A nanobody against the acidic helices of a CHASE domain-containing protein

A glutamate on one of the target's helices sat at the centre of the binding site, offering a charged tip for polar partners and a short hydrocarbon stem for packing. Around it lay more acidic side chains and a shallow patch formed by an alanine and a glycine. The target was a CHASE domain-containing protein from Alphaproteobacteria, possibly a single domain of it, and the binder was a nanobody. All structures and binding changes described here were computed, and none was observed in an experiment.

Target sequence: MQNWAIAIPWLLSILTIAVGGWQFWLKVDQANKEPFLRKQLELAFEASEVAAQLATTTDPETWEEARQGFWKLYWGPLAIVEDRDVEAAMVRFSKVIPDEPAAQITLPVDKLRVPSLELAHATRDLILESWNVKLAPLEGMGK

Starting nanobody: QVQLVESGGGLVQPGRSLRLSCAASGYPVGFGRSAWYRQAPGKQRELVASILTPSVINYADSVKGRFTISRDNGKNTVYLQMNSLKPEDTAVYYCNVNSRGYWGQGTQVTVSS

Folding the sequences together gives this model.
């Protein structure tokens, strides 16, 4: 009886210290990752926006600037922060981009639409995994 | 109906700075391309700067390192920060949003002693 009564306060103290240490480690781990994750988020959204513009715009000047922007991201900062799925989606999208000047092609370039959506889904998955976010199912109108 | 209102122009001495603003209504400036053009007397209108995304920005060679384009989607406004102004920057500056459809009336920038 008396021995377990002394041990309970000790066990609670040890547990409190362990929980506090674990909570502190989690906060430190998150703080160390946040600059990388914020840049990853920014660049992933920009890549998806640029790809969407390439697939949907009817404006030749916008299209040419989006093509240049895609290649800047592809060969540059996005390659640093992307995972294998985003990289694969970027490669698949890049293979469908016309090489001709915008003046010589029909806008919008409809064949880019599906690869653009695949890239958006890959970036969504990267962001959700990296930020540990779960999307709840939408409770819709029963369609 | 889309309206673009440029402001911030004026007369300044060489080496000074101006900040141009283009307030848009009826169209979100964050969707697609926004740009600043200028036209000096007797010359054709030329691109000064364009922005598609925060990482996809283009400048004319004559203004690189001196001018900065940005936009604030919350205020629906496109900006052009012009530093180290030179007399050759004297022109009417025009805001353009969605390069085919929407232009402002222009704001005069004059750089002279």
């Amino acid at each position: 009886m008396q021995n377990w009564a002394i041990a309970i306060p000790w066990l609670l103290s040890i547990l409190t210290i362990a929980v506090g240490g674990w909570q502190f480690w989690l906060k430190v781990d998150q703080a160390n990752k946040e600059p990388f994750l914020r840049k990853q988020l920014e660049l992933a959204f920009e890549a998806s926006e640029v790809a969407a513009q390439l697939a949907t715009t009817t404006d030749p000047e916008t299209w040419e600037e989006a093509r240049q922007g895609f290649w800047k991201l592809y060969w540059g900062p996005l390659a640093i922060v992307e995972d294998r799925d985003v990289e694969a989606a970027m490669v698949r999208f890049s293979k469908v981009i016309p090489d001709e000047p915008a003046a010589q092609i029909t806008l919008p370039v409809d064949k880019l639409r599906v690869p653009s959506l695949e890239l958006a889904h890959a970036t969504r998955d990267l962001i959700l995994e990296s930020w540990n976010v779960k999307l709840a199912p939408l409770e819709g109108m029963g369609k | 109906q889309v309206q673009l209102v440029e402001s911030g122009g004026g007369l300044v001495q060489p080496g000074r700075s101006l900040r141009l603003s283009c307030a848009a209504s009826g169209y979100p400036v964050g969707f697609g391309r926004s740009a600043w053009y200028r036209q000096a007397p007797g010359k054709q209108r030329e691109l000064v700067a364009s922005i598609l995304t925060p990482s996809v920005i283009n400048y004319a060679d004559s203004v690189k390192g001196r001018f900065t384009i940005s936009r604030d989607n919350g205020k629906n406004t496109v900006y052009l920060q012009m530093n180290s102004l030179k007399p050759e920057d004297t022109a009417v500056y025009y805001c353009n949003v969605n390069s085919r459809g929407y232009w402002g009336q222009g704001t005069q920038v004059t750089v002279s002693s």

Residues are numbered sequentially along each chain, without an antibody numbering scheme. In the starting model, the binder's Arg33 in CDR1 formed salt bridges with target Glu61 and the central Glu65. Binder Tyr37, in the framework, hydrogen-bonded to Glu61, and binder Ser50, in CDR2, to Glu65. The tip of CDR2 reached target Glu46, while CDR3 lay against the target loop carrying Asp59.

Round 1 changed the binder's Leu52 to Ile, Ser55 to Pro and Arg100 to Trp. With these mutations included, the binder was predicted to underperform the starting design, which remained the running best. Leu52 had rested against target Gln53 and Ala66, Ser55 had hydrogen-bonded to target Glu46 through backbone and side chain, and Arg100 had bonded to target Thr58. The variant could not be placed reliably on the target. Proline has neither a hydroxyl nor a backbone NH to offer a carboxylate, which made it a plausible cause, though the mutations were not separated.

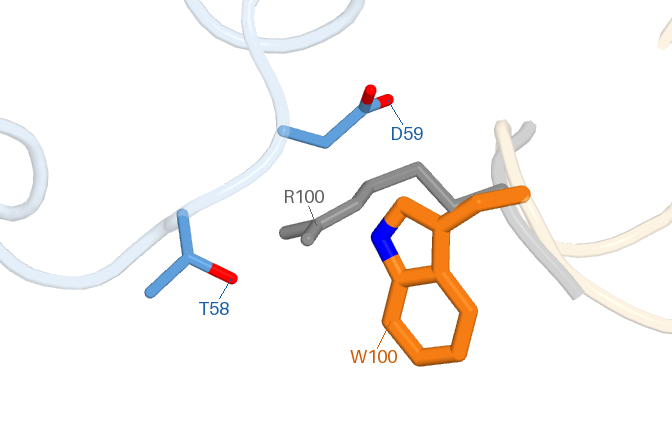
Binder Arg100 to Trp, overlaid on the earlier pose near target Thr58 and Asp59, with the old side chain gray, the new one orange and target residues blue. Only one of the repeated predictions is pictured each time, with dashes for its possible hydrogen bonds; some don't hold up in repeat predictions, and the text doesn't count them.

Round 2 changed Gly32 to His and Val56 to Tyr, and this variant was expected to bind the target worse. Binder Gly32 had only grazed target Gln53, while Val56 had lain against target Gly69. A glycine lets a partner come very close to its helix, so an aromatic ring may have been too large there, but no dependable model of the complex was available to show it.

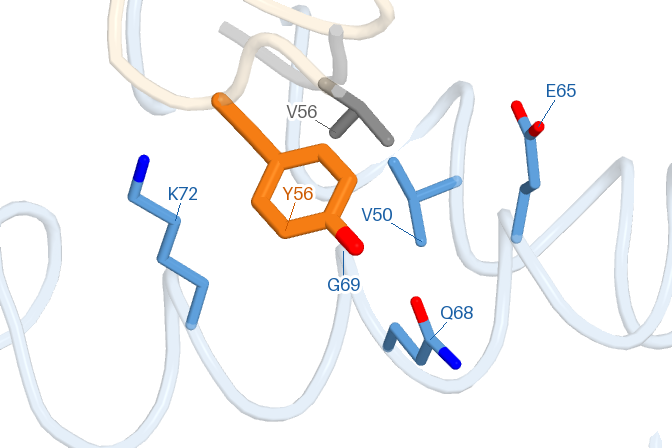
Binder Val56 to Tyr, with target Val50, Glu65, Gln68, Gly69 and Lys72.

In round 3, the binder carrying Pro54 to Gly and Arg100 to Lys was predicted to bind less strongly. Pro54 had packed against target Glu46, and Arg100 had supplied the hydrogen bond to target Thr58. The new contacts were uncertain. Exchanging the most constrained residue for the most flexible may have loosened the CDR2 turn, although the lysine could also have contributed.

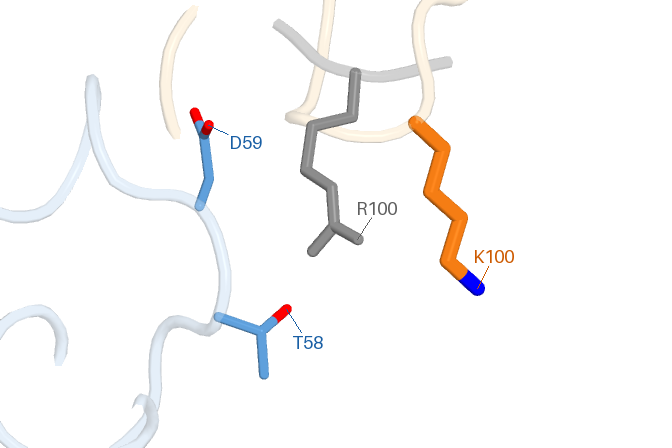
Binder Arg100 to Lys, with target Thr58 and Asp59.

Round 4 compared Leu52 to Ile alone with the running best, and the computed outcome was positive for binding. The binder's leucine had touched target Gln53 and Ala66, whereas isoleucine lay against Glu65 and Ala66. Next door, binder Thr53 gained packing against target Glu49. Isoleucine is the same size as leucine but branches nearer the backbone, a shape that apparently suited this shallow surface. The mutation was carried forward, and it suggested that the loss in round 1 had involved the other two changes.

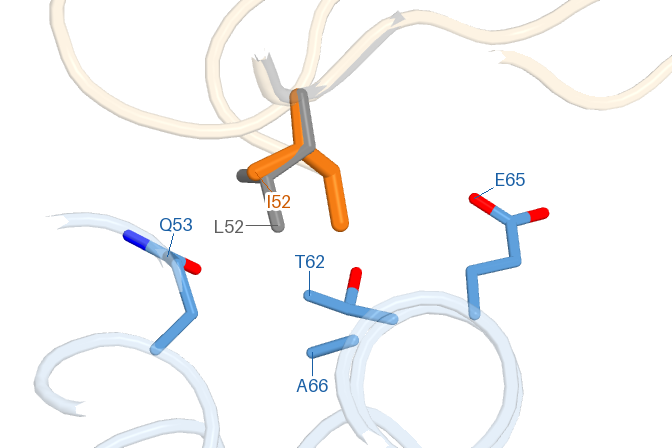
Binder Leu52 to Ile, with the two designs overlaid beside target Gln53, Thr62, Glu65 and Ala66.

Applied to the running best in round 5, Ser50 to Asn, Thr53 to Leu and Ser99 to Phe strongly disfavored predicted binding. Each removed a binder hydroxyl from a hydrogen-bonding position: Ser50 had bonded to target Glu65, Thr53 to target Glu46, and Ser99, in the current model, to target Thr62. No convincing arrangement of the complex emerged. Leucine and phenylalanine side chains cannot replace such bonds, and all three new residues needed more room.

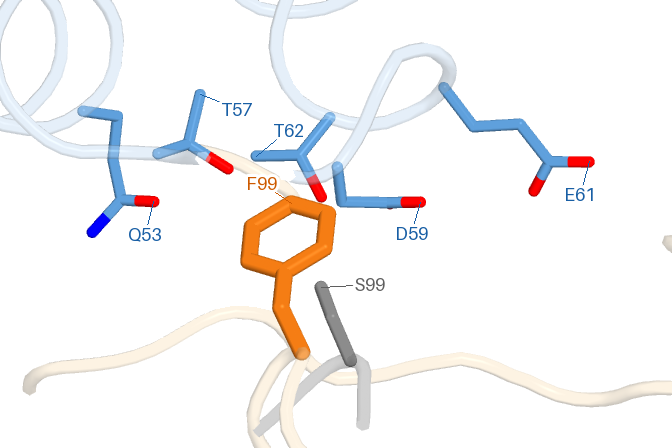
Binder Ser99 to Phe, overlaid on the earlier pose with target Gln53, Thr57, Asp59, Glu61 and Thr62.

Round 6 introduced Gly30 to Arg, Arg33 to Lys and Ser50 to Thr. With these present, the binder was predicted to fall far short of the running best. Gly30 had merely brushed target Glu49, but Arg33 and Ser50 had both engaged target Glu65. The variant's position was unresolved, and even the two conservative mutations could have mattered. Lysine keeps the charge of arginine but lacks the broad guanidinium group that can span neighbouring carboxylates, and threonine adds a methyl beside the hydroxyl.

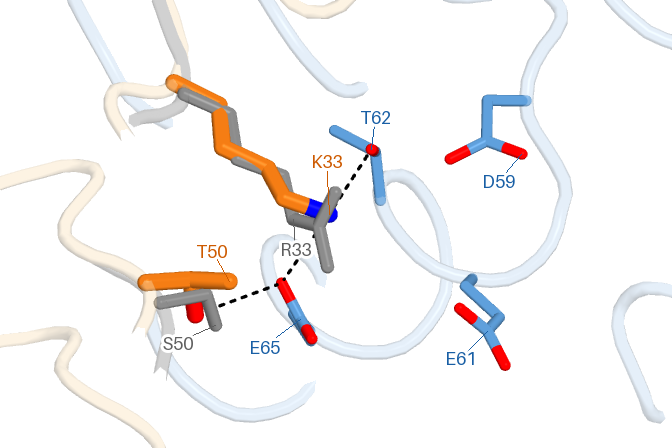
Binder Arg33 to Lys and Ser50 to Thr, with target Asp59, Glu61, Thr62 and Glu65.

Round 7 tested Ser50 to Gln by itself, and the variant was expected to bind far worse. The binder's serine had hydrogen-bonded to target Glu65, and with glutamine the nanobody no longer settled into a clear position. Glutamine can also donate hydrogen bonds, so the likely difficulty was its length in a space suited to serine.

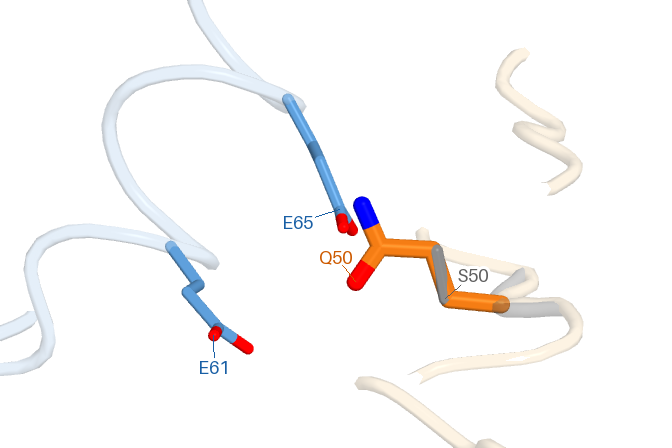
Binder Ser50 to Gln, overlaid on the earlier pose with target Glu61 and Glu65.

In round 8, the binder with Arg33 to Gly and Thr53 to Gly was modelled as binding much less strongly. The first mutation removed the side chain that bridged target Glu61 and Glu65. The second removed the one that bonded to target Glu46 and lay against Glu49. The complex could not be modelled with confidence, probably because support was lost on both helices at once, though the share of each mutation was unknown.

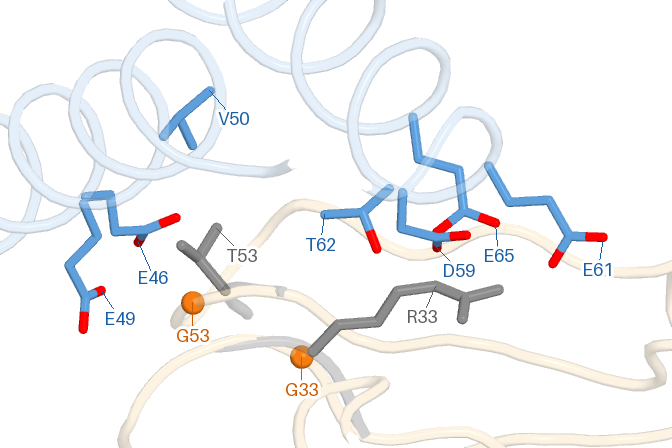
Binder Arg33 to Gly and Thr53 to Gly, overlaid on the earlier pose with target residues including Glu46, Glu49, Glu61 and Glu65.

Round 9 set Asn58 to Lys and Asn98 to Asp against the running best, and the computed result was a gain in binding. Binder residue 58 packed against target Glu65 both before and after, while residue 98 had no lasting target contact in either form. The contacts therefore did not explain the gain. A positive charge near an acidic surface may have helped, but no new salt bridge appeared. Both mutations were kept.

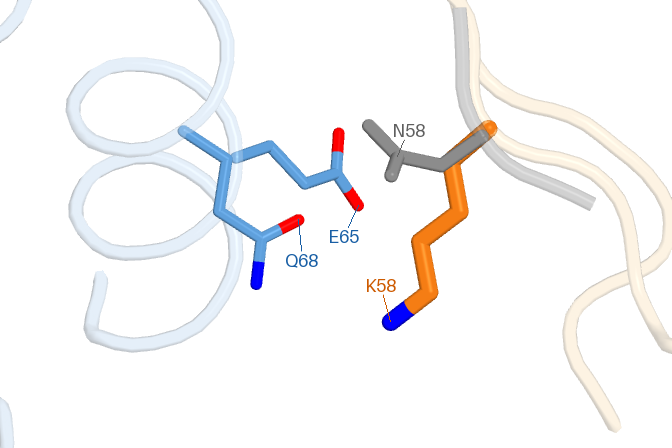
Binder Asn58 to Lys, with target Glu65 and Gln68.

Applied in round 10, Phe31 to Ser and Arg100 to Lys favored predicted binding. Binder Phe31 had made no consistent contact, whereas Ser31 formed a backbone hydrogen bond with target Gln53. Binder Arg100 had by now lost its steady contact with the target, and lysine made none either. The smaller residue may have let CDR1 approach more closely, although its effect was not isolated. Both mutations joined the running best, and the tolerance of Lys100 pointed toward Gly54 as the trouble in round 3.

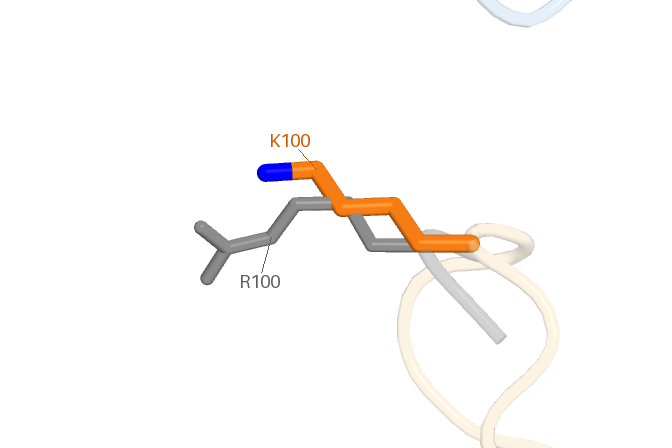
Binder Arg100 to Lys, with no target residue near enough to be drawn.

Round 11 combined Gly30 to Ala, Ile52 to Arg and Lys58 to Asn. With these included, the binder was predicted to trail the running best by a wide margin. Gly30 had scarcely met target Glu49, Ile52 had fitted against target Glu65 and Ala66, and Lys58 had also leaned on Glu65. No trustworthy placement was found. Arginine might seem attractive against an acidic target, but here it probably crowded a small nonpolar patch. Reversing part of round 9 may have added to the loss.

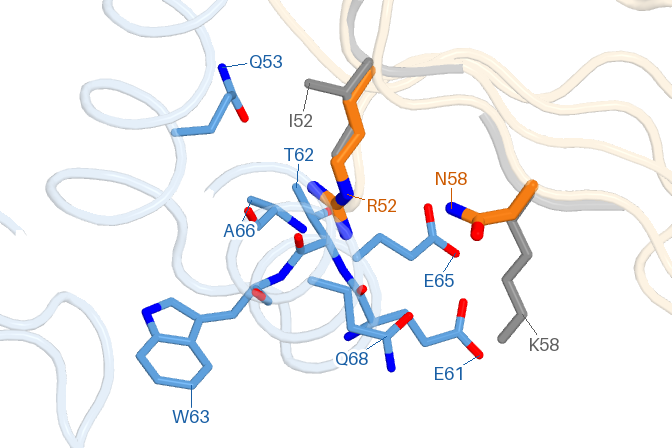
Binder Ile52 to Arg and Lys58 to Asn, overlaid on the earlier pose with target residues including Gln53, Thr62, Glu65 and Ala66.

Round 12 changed Gly32 to Asp and Ser50 to Thr, giving a variant expected to bind far worse. Binder Gly32 had lightly touched target Gln53, and Ser50 had held target Glu65. What replaced these contacts was unclear. Aspartate brought bulk and negative charge toward an already acidic face, while Thr50 had now appeared in two large losses, so either could have been responsible.

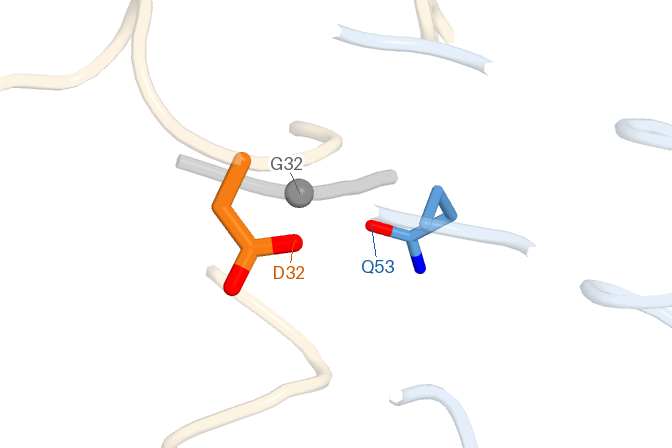
Binder Gly32 to Asp, with target Gln53.

In round 13, the binder mutated from Ser55 to Asn was predicted to bind less strongly. Asparagine retained the backbone and side-chain hydrogen bonds to target Glu46, packed against that residue, and added a backbone bond to target Lys72. These contacts did not account for the loss. The larger amide may have bonded with poorer geometry or cost more to remove from water. Serine was retained.

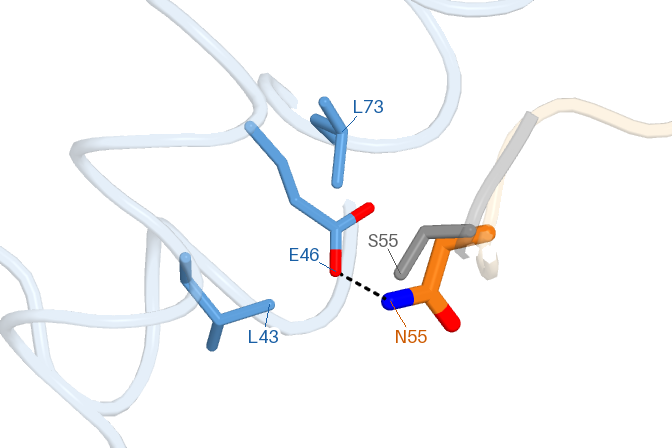
Binder Ser55 to Asn, with target Leu43, Glu46 and Leu73.

Round 14 compared Ser99 to Thr with the running best, and the computed outcome was negative for binding. The binder's serine had hydrogen-bonded to target Asp59 and Thr62. Threonine preserved the packing against Asp59 but lost those bonds, which suggested that its extra methyl turned the hydroxyl away from its partners.

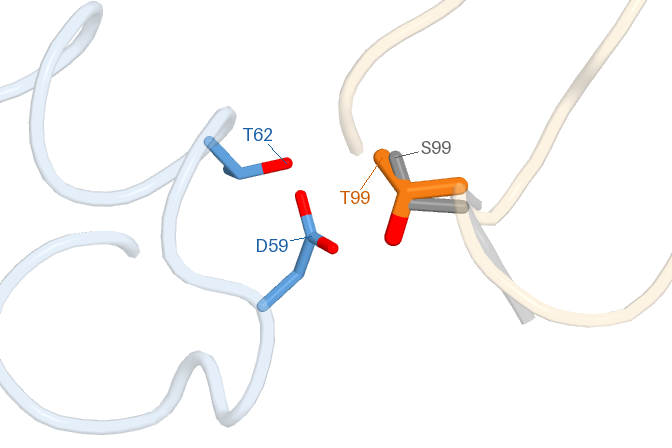
Binder Ser99 to Thr, with target Asp59 and Thr62.

Applied alone in round 15, Ser50 to Asn strongly disfavored modelled binding. The binder hydroxyl that had bonded to target Glu65 was gone, and no reliable complex was obtained. Even an amide shorter than glutamine seemed unable to reproduce the fit of serine. This mutation could thus have been enough to cause the loss in round 5.

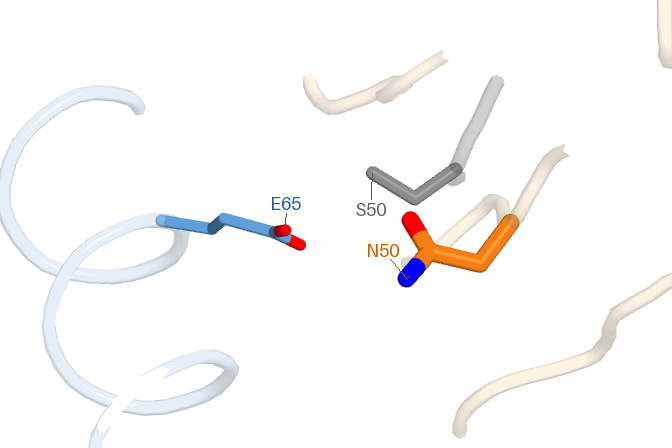
Binder Ser50 to Asn, with target Glu65.

Round 16 changed Ser50 to Tyr, and with this mutation the binder was predicted to fall far below the running best. Tyrosine still offered a hydroxyl for target Glu65, but at the far end of a rigid ring, and the variant had no well-defined position. As with glutamine and asparagine, the simplest inference was that this position needed a very small donor.

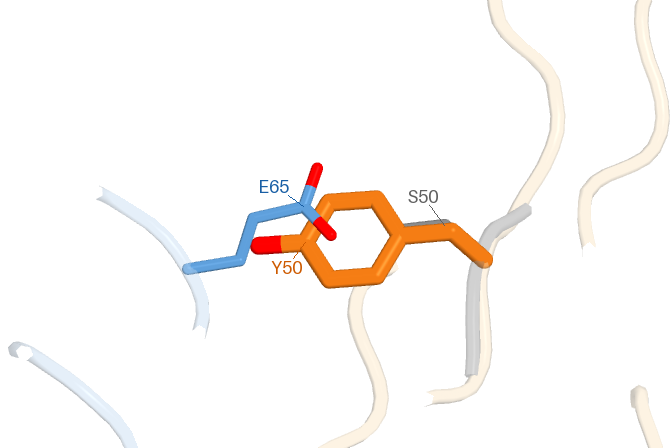
Binder Ser50 to Tyr, overlaid on the earlier pose with target Glu65.

Round 17 changed Pro54 to Ala, Asp98 to Asn and Gly101 to Asp, and this variant was expected to bind the target better. Binder Ala54 only skimmed target Glu46, where proline had packed against it, and binder residues 98 and 101 made no persistent target contact before or after. The contacts at these positions left the gain unexplained, though a shift in loop shape was possible. All three mutations were kept, which restored the original Asn98.

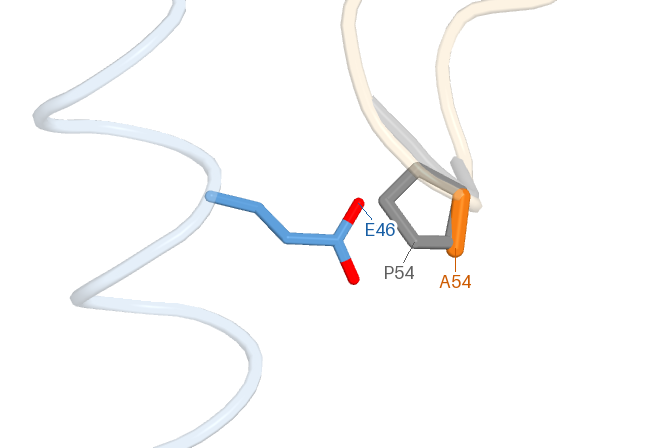
Binder Pro54 to Ala, with target Glu46.

The design from round 17 was the best overall and was predicted to bind far better than the starting nanobody. It carried Phe31 to Ser, Leu52 to Ile, Pro54 to Ala, Asn58 to Lys, Arg100 to Lys and Gly101 to Asp. In its interface, modelled with moderate confidence, binder Lys100 now formed salt bridges with target Asp59 and Glu61, and binder Ser55 made a backbone bond to target Lys72. The bond from binder Ser31 seen in round 10 was no longer among the main contacts.

Final nanobody: QVQLVESGGGLVQPGRSLRLSCAASGYPVGSGRSAWYRQAPGKQRELVASIITASVIKYADSVKGRFTISRDNGKNTVYLQMNSLKPEDTAVYYCNVNSKDYWGQGTQVTVSS

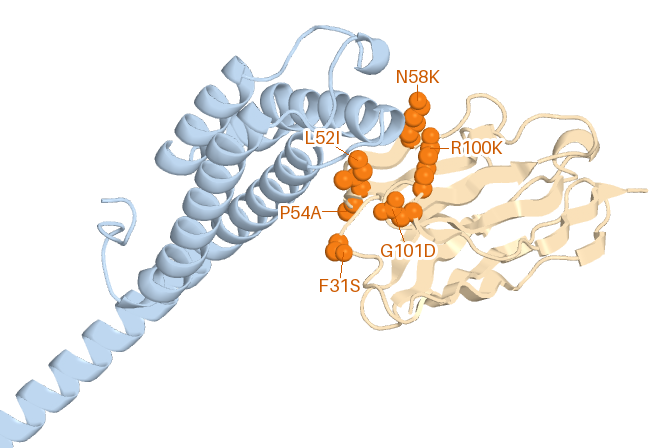
The final complex, with the target pale blue, the binder pale orange and the side chains that differ from the start shown as orange spheres.

The predictions favored a binder that met this target's carboxylates with well-placed positive charges and small hydrogen-bond donors. At the centre, binder Arg33, Tyr37 and Ser50 held target Glu61 and Glu65. The evidence was strongest for serine at position 50, since Arg33 was changed only alongside other residues and Tyr37 was never varied. On the flanks, binder Thr53 and Ser55 supplied hydroxyls to target Glu46, and Ser99 fitted against target Asp59 and Thr62. Compact branched side chains, Ile52 and Val56, covered the target's Ala66 and Gly69. Lysines at binder positions 58 and 100 suited the acidic surroundings, although neither was tested alone.

The predictions disfavored enlarging the binder's serines at positions 55, 99 and above all 50, even with other polar residues. With less certainty, because the mutations came in groups, they also argued against replacing Arg33 or Thr53, enlarging Gly30 or Gly32, and placing arginine at 52, glycine at 54, proline at 55 or tyrosine at 56.